# Tuning a nanobody against sigma 54 modulation protein

The target is the sigma 54 modulation protein of *Myxococcus xanthus*.

Target sequence: MNRALQITYRGMETSEALSEHIRDHAGKLEQFYDGIVGCHVVVEEPHRHKQHGRHFHVRVDVSVPGRNIVASRDPQARTGHEDAYQAVTEAFDAARRQLQHYADALNTHHG

Starting nanobody, numbered sequentially along the chain: QVQLVESGGGLVQAGGSLRLSCAVSGRTLNIYSMGWFRQAPGKEREFVATIRWSSGSTLYADSVKGRFTISRDTAKNMVFLQMNSLKIEDTALYYCAVEVLEIDEDEDEVTLNEYWGQGTQVTVSS

Co-folded model of the target and the binder:
């Protein structure tokens, strides 16, 4: 494994289950594209959304040679208590789609 | 920076035992957890066991529960994996991993930085 993984919890306590969920997604991304040199995930509970139940913001920053691919999700947290888990999944799905577009662009230019 | 050194791998007959060791060296002293992962040829890396550094709390993969024991020596920054009743399917490259905790109280942030060793080969023969 060549990817450096950092998980930052901001304004909330760490979670072993959520960290494992994040690690699992990061591993799947590395299998998708082996050019990843780093992955930084930030999970936070923004103050302005606290009035409407628990809301989480997740940012996934994937480093590849020459640039960072950044995806984030502010879930529409009107729908439940599992927002952090779902927000991680959605942020990684967005990161994967952006990474695929990056990889496709390299192939289109005959690399 | 942070370096992990595994040892204790080798060849053993099915039903036998091995003890893996991993030492953390470098600048870090704020270990959050340490653990073991393994990867067999042609398979995905899988979780084996982890131990929370401060509490000593452990978690095991179902496939090794009851046969493997993770332990720590906080004074030496070492983690161990006692592997008993080894099976052929336990054959893999075993990696040590550490999560190093960085706390930024001013920003109310806790960051977990993950570091990996190079691995030690465990081969179980029939």
């Amino acid at each position: 494994m060549n990817r450096a993984l950092q998980i930052t919890y901001r304004g909330m306590e760490t979670s072993e289950a959520l960290s494992e969920h994040i690690r699992d997604h990061a591993g799947k991304l590395e299998q998708f594209y082996d050019g990843i040199v780093g992955c930084h995930v930030v999970v936070e509970e923004p103050h302005r959304h606290k009035q409407h139940g628990r809301h989480f913001h997740v940012r996934v920053d994937v480093s590849v040679p020459g640039r960072n691919i950044v995806a984030s999700r502010d879930p529409q947290a009107r729908t439940g208590h599992e927002d952090a888990y779902q927000a991680v999944t959605e942020a990684f799905d967005a990161a994967r789609r952006q990474l695929q577009h990056y990889a496709d662009a390299l192939n289109t230019h005959h690399g | 920076q942070v370096q992990l050194v595994e040892s204790g791998g080798g060849l053993v007959q099915a039903g036998g035992s091995l003890r893996l060791s991993c030492a953390v060296s470098g600048r870090t002293l704020n270990i959050y957890s340490m653990g073991w992962f393994r990867q067999a040829p042609g398979k995905e890396r899988e979780f084996v066991a982890t131990i929370r550094w401060s509490s000593g709390s452990t978690l095991y993969a179902d496939s090794v529960k009851g046969r493997f024991t993770i332990s720590r020596d906080t004074a030496k920054n070492m983690v161990f994996l006692q592997m008993n009743s080894l099976k052929i399917e336990d054959t893999a490259l075993y990696y040590c991993a550490v999560e190093v905790l960085e706390i930024d109280e001013d920003e109310d942030e806790v960051t977990l930085n993950e570091y990996w060793g190079q691995g030690t080969q465990v081969t179980v023969s029939s």

All structures and binding outcomes here are computed predictions, and none has been measured.

## The CDR3 strand and its neighbours

How do Val110→Asn and Leu112→Ile affect the starting nanobody?

Prediction: This candidate probably outperforms it and becomes the parent, the design that further mutations build on. Both CDR3 positions keep their backbone hydrogen bonds, 110 to target Tyr9 and 112 to target Ile7. Binder Glu114 switches its salt bridge from target Arg23 to target Arg3. Neither mutation can be credited alone.

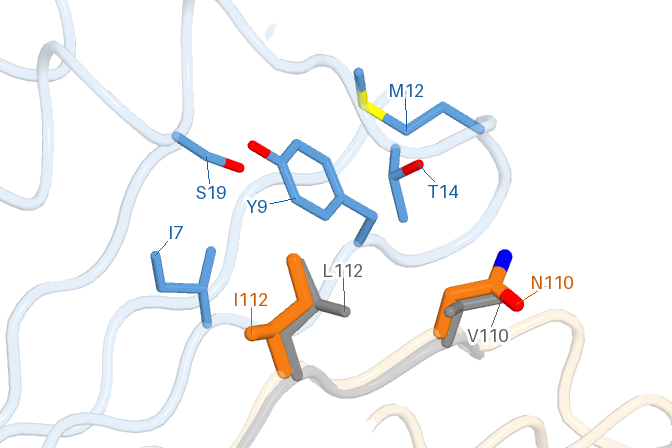
Val110→Asn and Leu112→Ile near target Ile7, Tyr9 and Thr14, with old side chains gray, new ones orange and target residues blue. Dashes in these pictures mark polar contacts in a single prediction; the text follows the consensus of the predictions, so the two can differ.

Gain, loss or no change from Glu99→Tyr with Asp108→Asn?

Prediction: Gain, and both mutations carry forward. Binder position 99 trades a salt bridge with target Arg23 for packing against it, a role that suits an aromatic ring. Binder Asn108 keeps the backbone bond to target Gly11, and binder Tyr32 now meets target Thr14. Either mutation could be responsible.

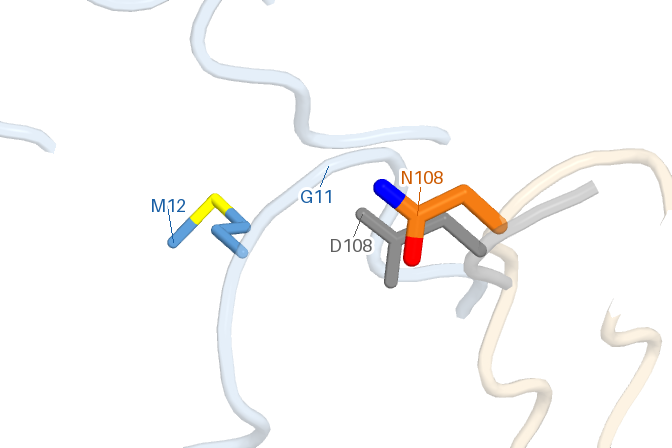
Asp108→Asn beside target Gly11 and Met12.

Agree or disagree: Asn110→Thr makes a better binder than the parent?

Prediction: Disagree; it is expected to bind worse, so the parent stays. Threonine makes the same contacts with target Tyr9 and Thr14. The cost may be indirect, since binder Tyr32 stops packing against target Thr14 and binder Glu114 loses its bridge to target Arg3.

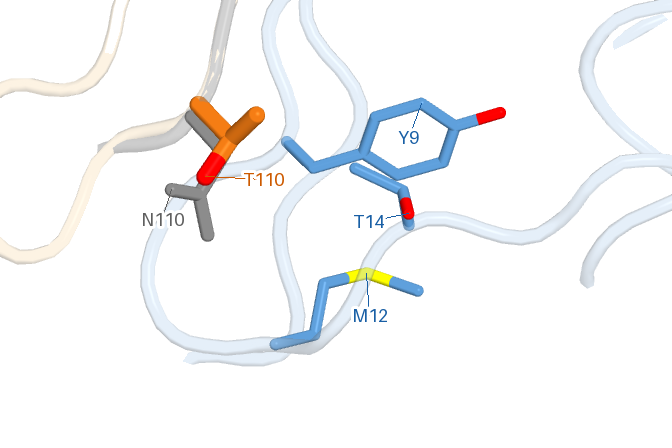
Asn110→Thr near target Tyr9, Met12 and Thr14.

How does Tyr99→Gln alter the interaction?

Prediction: The modelled interaction is greatly diminished. Tyrosine rests against target Arg23, and glutamine may lack the broad surface for that job. The candidate has no reliable placement in which to check this.

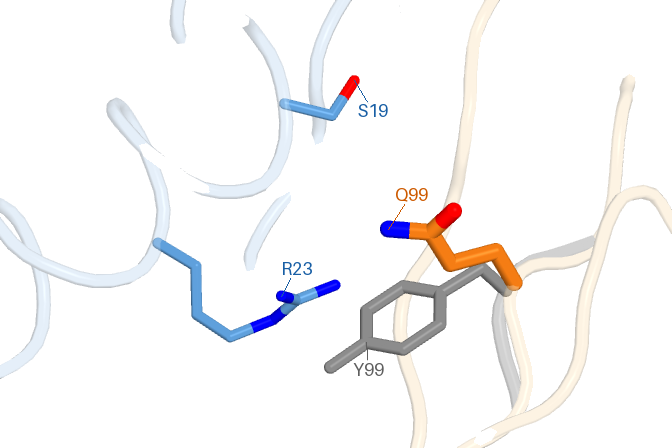
Tyr99→Gln with target Ser19 and Arg23.

How does Ile112→Glu compare with the parent?

Prediction: It probably underperforms by a wide margin. Glutamate keeps the backbone bond to target Ile7, adding a hydrogen bond to target Ser19 and a salt bridge to target Arg23. However, the binder shifts, and its residues 112 and 32 both stop packing against target Thr14. The new polar contacts may not repay the cost of stripping water from a charge.

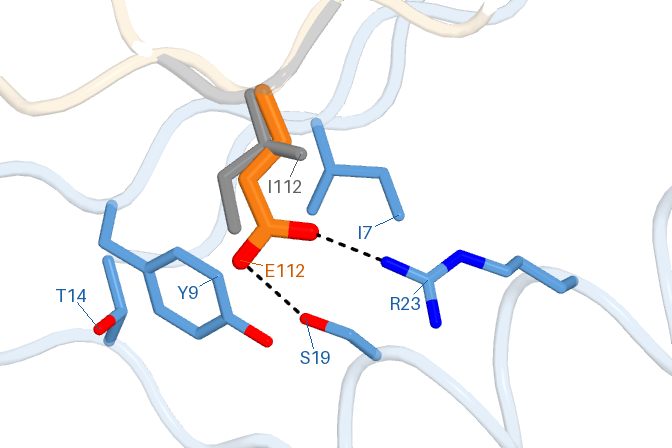
Ile112→Glu among target Ile7, Thr14, Ser19 and Arg23.

Gain, loss or no change from Tyr99→Leu with Glu114→Ile?

Prediction: A large loss. The pair removes the ring lying against target Arg23 and the charge that pairs with target Arg3. Either could matter, and the modelled complex is too uncertain to show what replaces them.

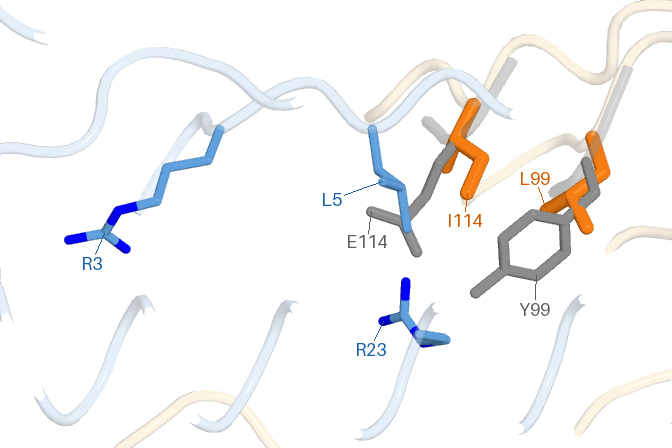
Tyr99→Leu and Glu114→Ile with target Arg3, Leu5 and Arg23.

## CDR1 and CDR2 alongside the strand

Agree or disagree: Ser33→Tyr with Glu109→Trp improves on the parent?

Prediction: Disagree; computed binding is far worse. In the parent, Ser33 only grazes target Glu16, while Glu109 lies against target Thr8 and forms a salt bridge with target Arg10. Lost charge or added bulk could be to blame, but no dependable binding mode emerges.

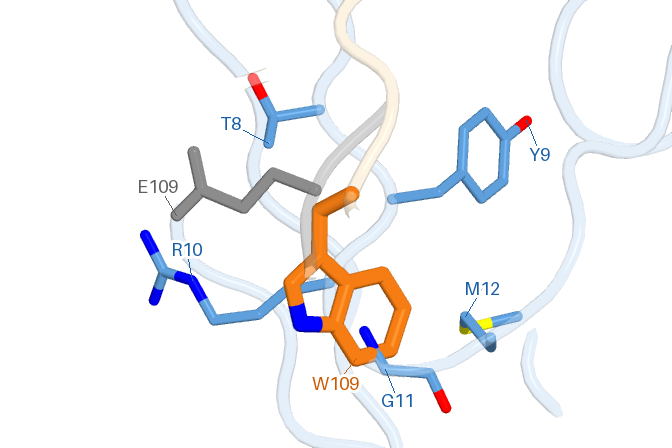
Glu109→Trp, overlaid on the parent's pose, near target Thr8 and Arg10.

What do Thr50→Met and Ile112→Asn do to the interaction?

Prediction: They are expected to weaken it sharply. Binder Thr50 has only marginal contact with target Glu16, whereas binder Ile112 bonds to the backbone of target Ile7 and packs against target Thr14. Position 112 may dislike polar side chains, but the new geometry is uncertain and methionine could contribute.

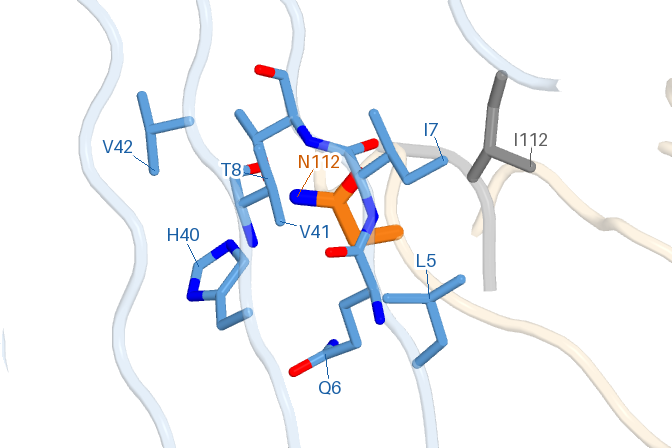
Ile112→Asn, overlaid on the parent's pose, with target Leu5, Gln6, Ile7 and Thr8.

How does the binder fare with Tyr32→Trp and Thr111→Ile?

Prediction: It probably falls far below the parent. Binder Tyr32 hydrogen-bonds to target Thr14 and the backbone of target Glu16, and binder Thr111 to target Thr8. Both mutations remove a hydroxyl and add bulk, plausibly disrupting these bonds, though the candidate cannot be placed with confidence.

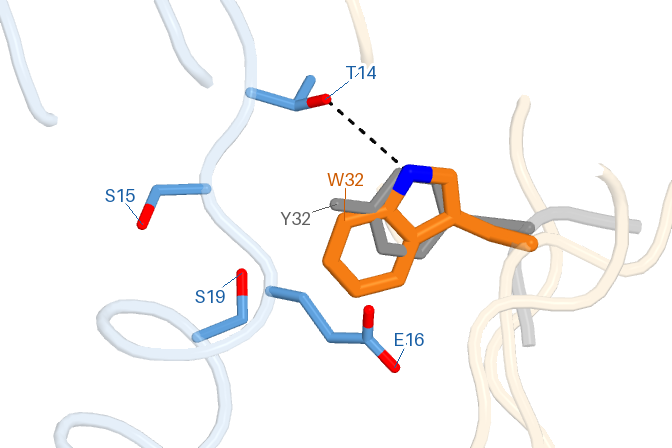
Tyr32→Trp near target Thr14, Ser15 and Glu16.

## The middle of the strand

Gain, loss or no change from Ile112→Leu?

Prediction: A large gain, making this the new parent. Restoring the starting leucine keeps the backbone bond to target Ile7 and gives up packing against target Thr14. Elsewhere, binder Phe37 now meets target Arg23, while binder Tyr99 reaches target Ile7 and hydrogen-bonds to target Arg23. Leucine branches farther from the backbone than isoleucine, which may let these neighbours settle in.

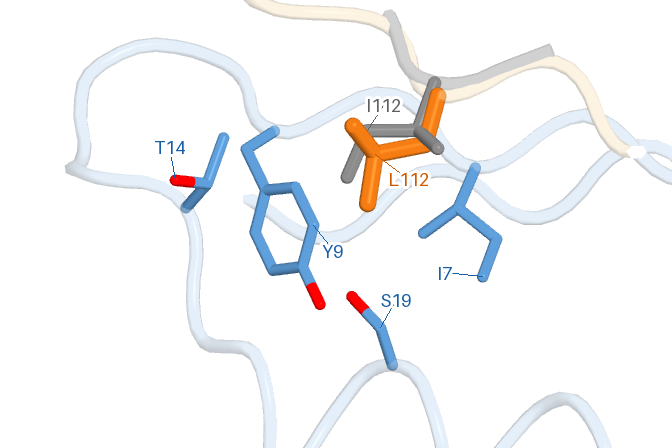
Ile112→Leu among target Ile7, Tyr9, Thr14 and Ser19.

Agree or disagree: Asn110→Tyr beats this parent?

Prediction: Disagree; predicted binding is much worse. Contacts with target Tyr9 and Thr14 persist, so the trouble may lie farther away. Binder Arg45 gains a salt bridge to target Glu30, but it and binder Trp116 leave target Met1, and binder Glu114 loses its bridge to target Arg3.

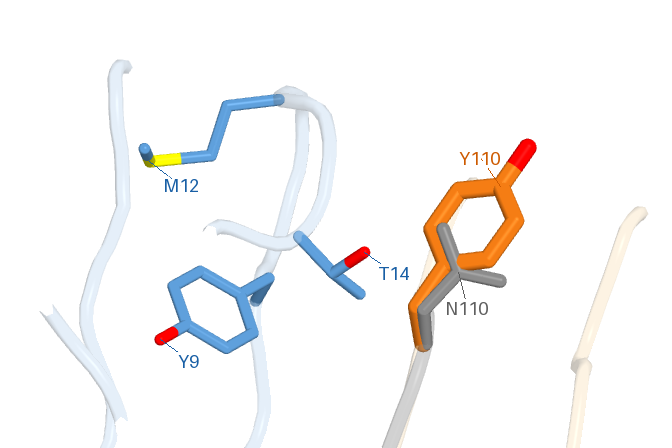
Asn110→Tyr near target Tyr9, Met12 and Thr14.

How do Asn108→Asp and Asn110→Thr alter the interaction?

Prediction: The computed interaction is much weaker. Both backbone bonds survive, and Asp108 adds packing against target Gly11. Yet binder Arg45, Tyr99 and Glu114 lose contacts with target Met1, Ile7 and Arg3, respectively, suggesting that small changes here are felt across the interface.

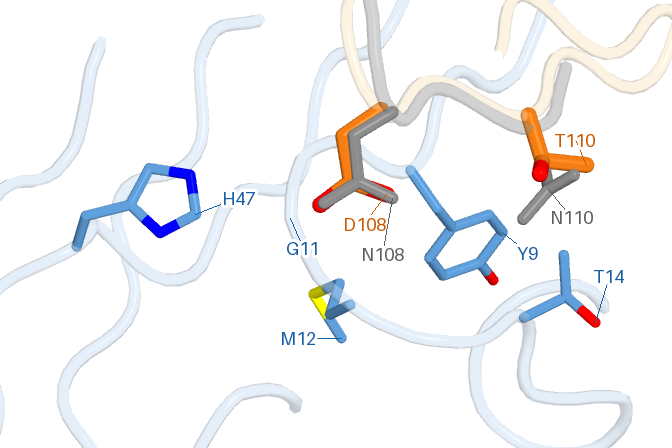
Asn108→Asp and Asn110→Thr with target Tyr9, Gly11 and Thr14.

## CDR2 and the ends of the strand

How do Arg52→Lys and Glu114→Thr affect the binder?

Prediction: It probably trails the parent by a long way. Binder Arg52 lies against target Glu16, and binder Glu114 bridges target Arg3 and Arg23. Lysine preserves its position's charge while threonine does not, making 114 the likelier culprit, but there is no trustworthy pose to support that inference.

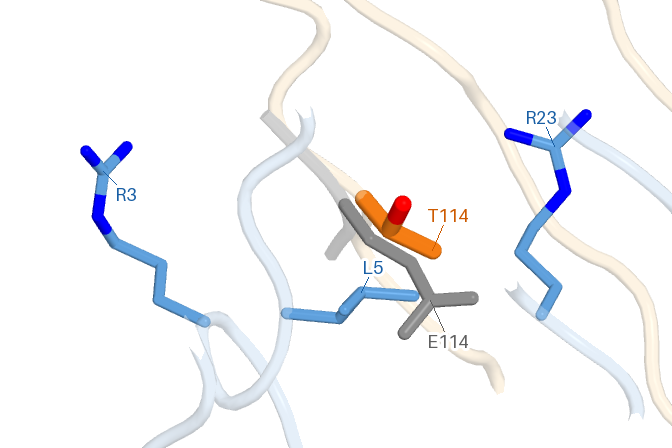
Glu114→Thr with target Arg3, Leu5 and Arg23.

Gain, loss or no change from Arg52→Ile with Glu107→Asn?

Prediction: A large loss. Binder residue 52 still packs against target Glu16, and 107 still only brushes target Arg10. Binder Phe47 gains contact with target Glu20, but binder Tyr32 loses packing against target Glu16 and binder Glu114 its bridge to target Arg3. Removing a positive charge beside an acidic residue may contribute.

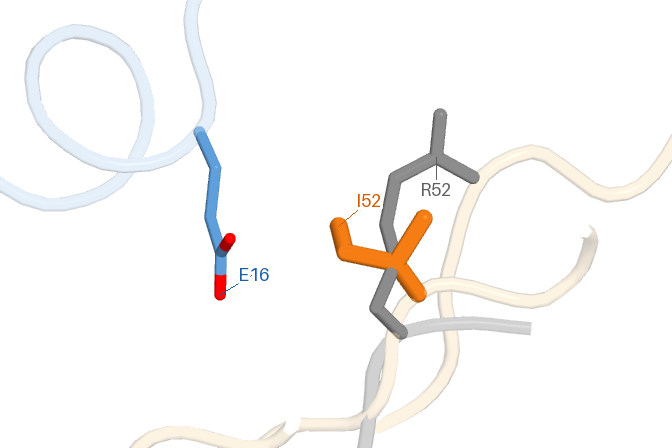
Arg52→Ile beside target Glu16.

Agree or disagree: Asn113→Tyr with Glu114→Ile makes a better binder?

Prediction: Disagree; it is modelled to bind worse. Tyr113 replaces a hydrogen bond to target Gln6 with packing. Ile114 holds on to target Leu5 but forfeits both salt bridges, and binder Tyr99 stops packing against target Ile7 and Arg23. New contacts, including hydrogen bonds to target Glu20 and Thr14, apparently do not compensate.

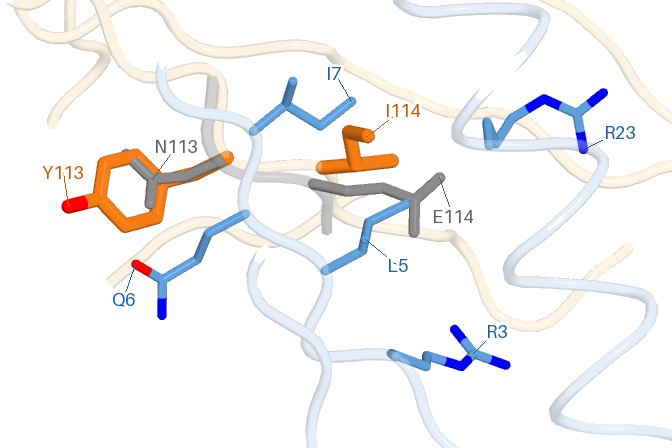
Asn113→Tyr and Glu114→Ile near target Arg3, Leu5, Gln6 and Arg23.

## Side chains along the paired strands

What happens to the interaction with Asn110→Thr and Asn113→Ser?

Prediction: It is expected to weaken greatly. The parent's Asn110 contacts target Tyr9 and Thr14, and its Asn113 hydrogen-bonds to target Gln6. Serine may be too short for that bond, and threonine at 110 is unfavorable alone in an earlier parent. The candidate's own contacts remain unresolved.

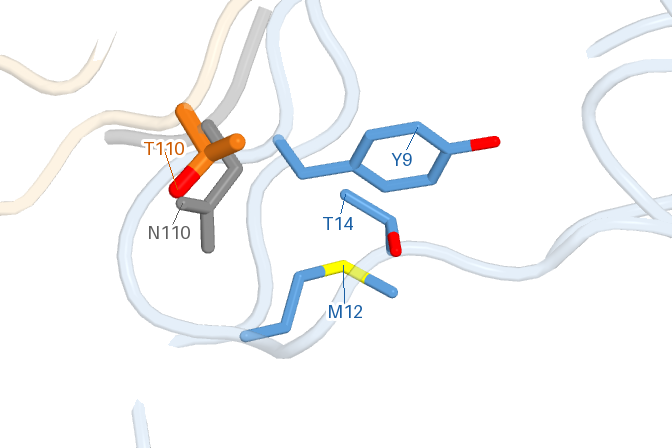
Asn110→Thr with target Tyr9, Met12 and Thr14.

How does Asn110→Val with Leu112→Ile compare with the parent?

Prediction: It probably underperforms severely. The backbone bonds to target Tyr9 and Ile7 remain, but binder Tyr32, Phe37 and Tyr99 lose packing against target Thr14, Arg23 and Ile7, respectively. This fits the preference for leucine at 112, although valine's share is unknown.

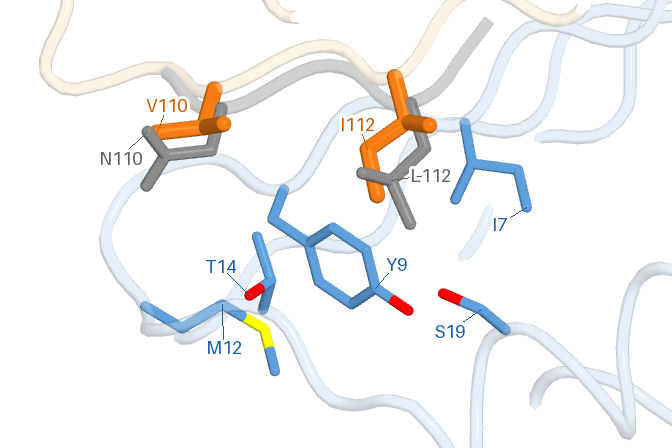
Asn110→Val and Leu112→Ile near target Ile7, Tyr9 and Thr14.

## What this target wants

The best design is the Ile112→Leu candidate, which differs from the start by Glu99→Tyr, Asp108→Asn and Val110→Asn. It is predicted to bind far better than the start, with moderate confidence in its modelled interface.

Its sequence: QVQLVESGGGLVQAGGSLRLSCAVSGRTLNIYSMGWFRQAPGKEREFVATIRWSSGSTLYADSVKGRFTISRDTAKNMVFLQMNSLKIEDTALYYCAVYVLEIDEDENENTLNEYWGQGTQVTVSS

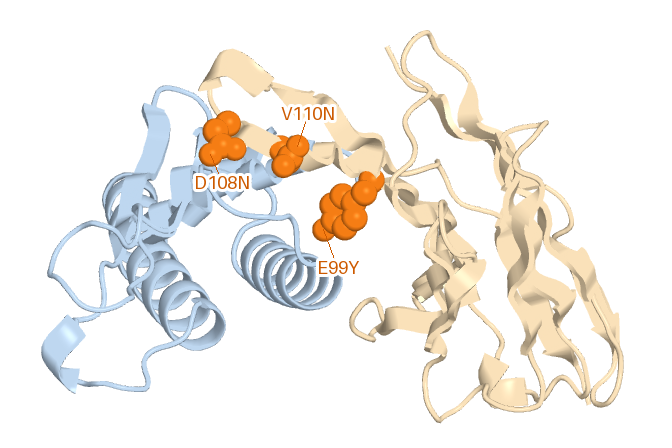
The whole complex, with the target pale blue, the binder pale orange and side chains that differ from the start as orange spheres.

The predictions favor a CDR3 that pairs backbone to backbone with target Leu5, Ile7, Tyr9 and Gly11. Single mutations give the clearest side-chain preferences on the binder: leucine over isoleucine or glutamate at 112, asparagine over threonine or tyrosine at 110, and tyrosine over glutamine at 99, where the ring meets target Ile7, Ser19 and Arg23.

Paired mutations suggest, less firmly, keeping acidic binder residues at 109, facing target Arg10, and at 114, facing target Arg3 and Arg23. They also favor hydrogen-bonding binder residues Thr111 and Asn113 opposite target Thr8 and Gln6, with binder Tyr32 and Arg52 around target Glu16.

The predictions argue against polar or beta-branched residues at binder position 112, a bulky ring at 110, and removing the charges at 109 and 114. Several poorer candidates keep their backbone bonds or even add contacts, so each mutation is best judged by its effect on the whole interface.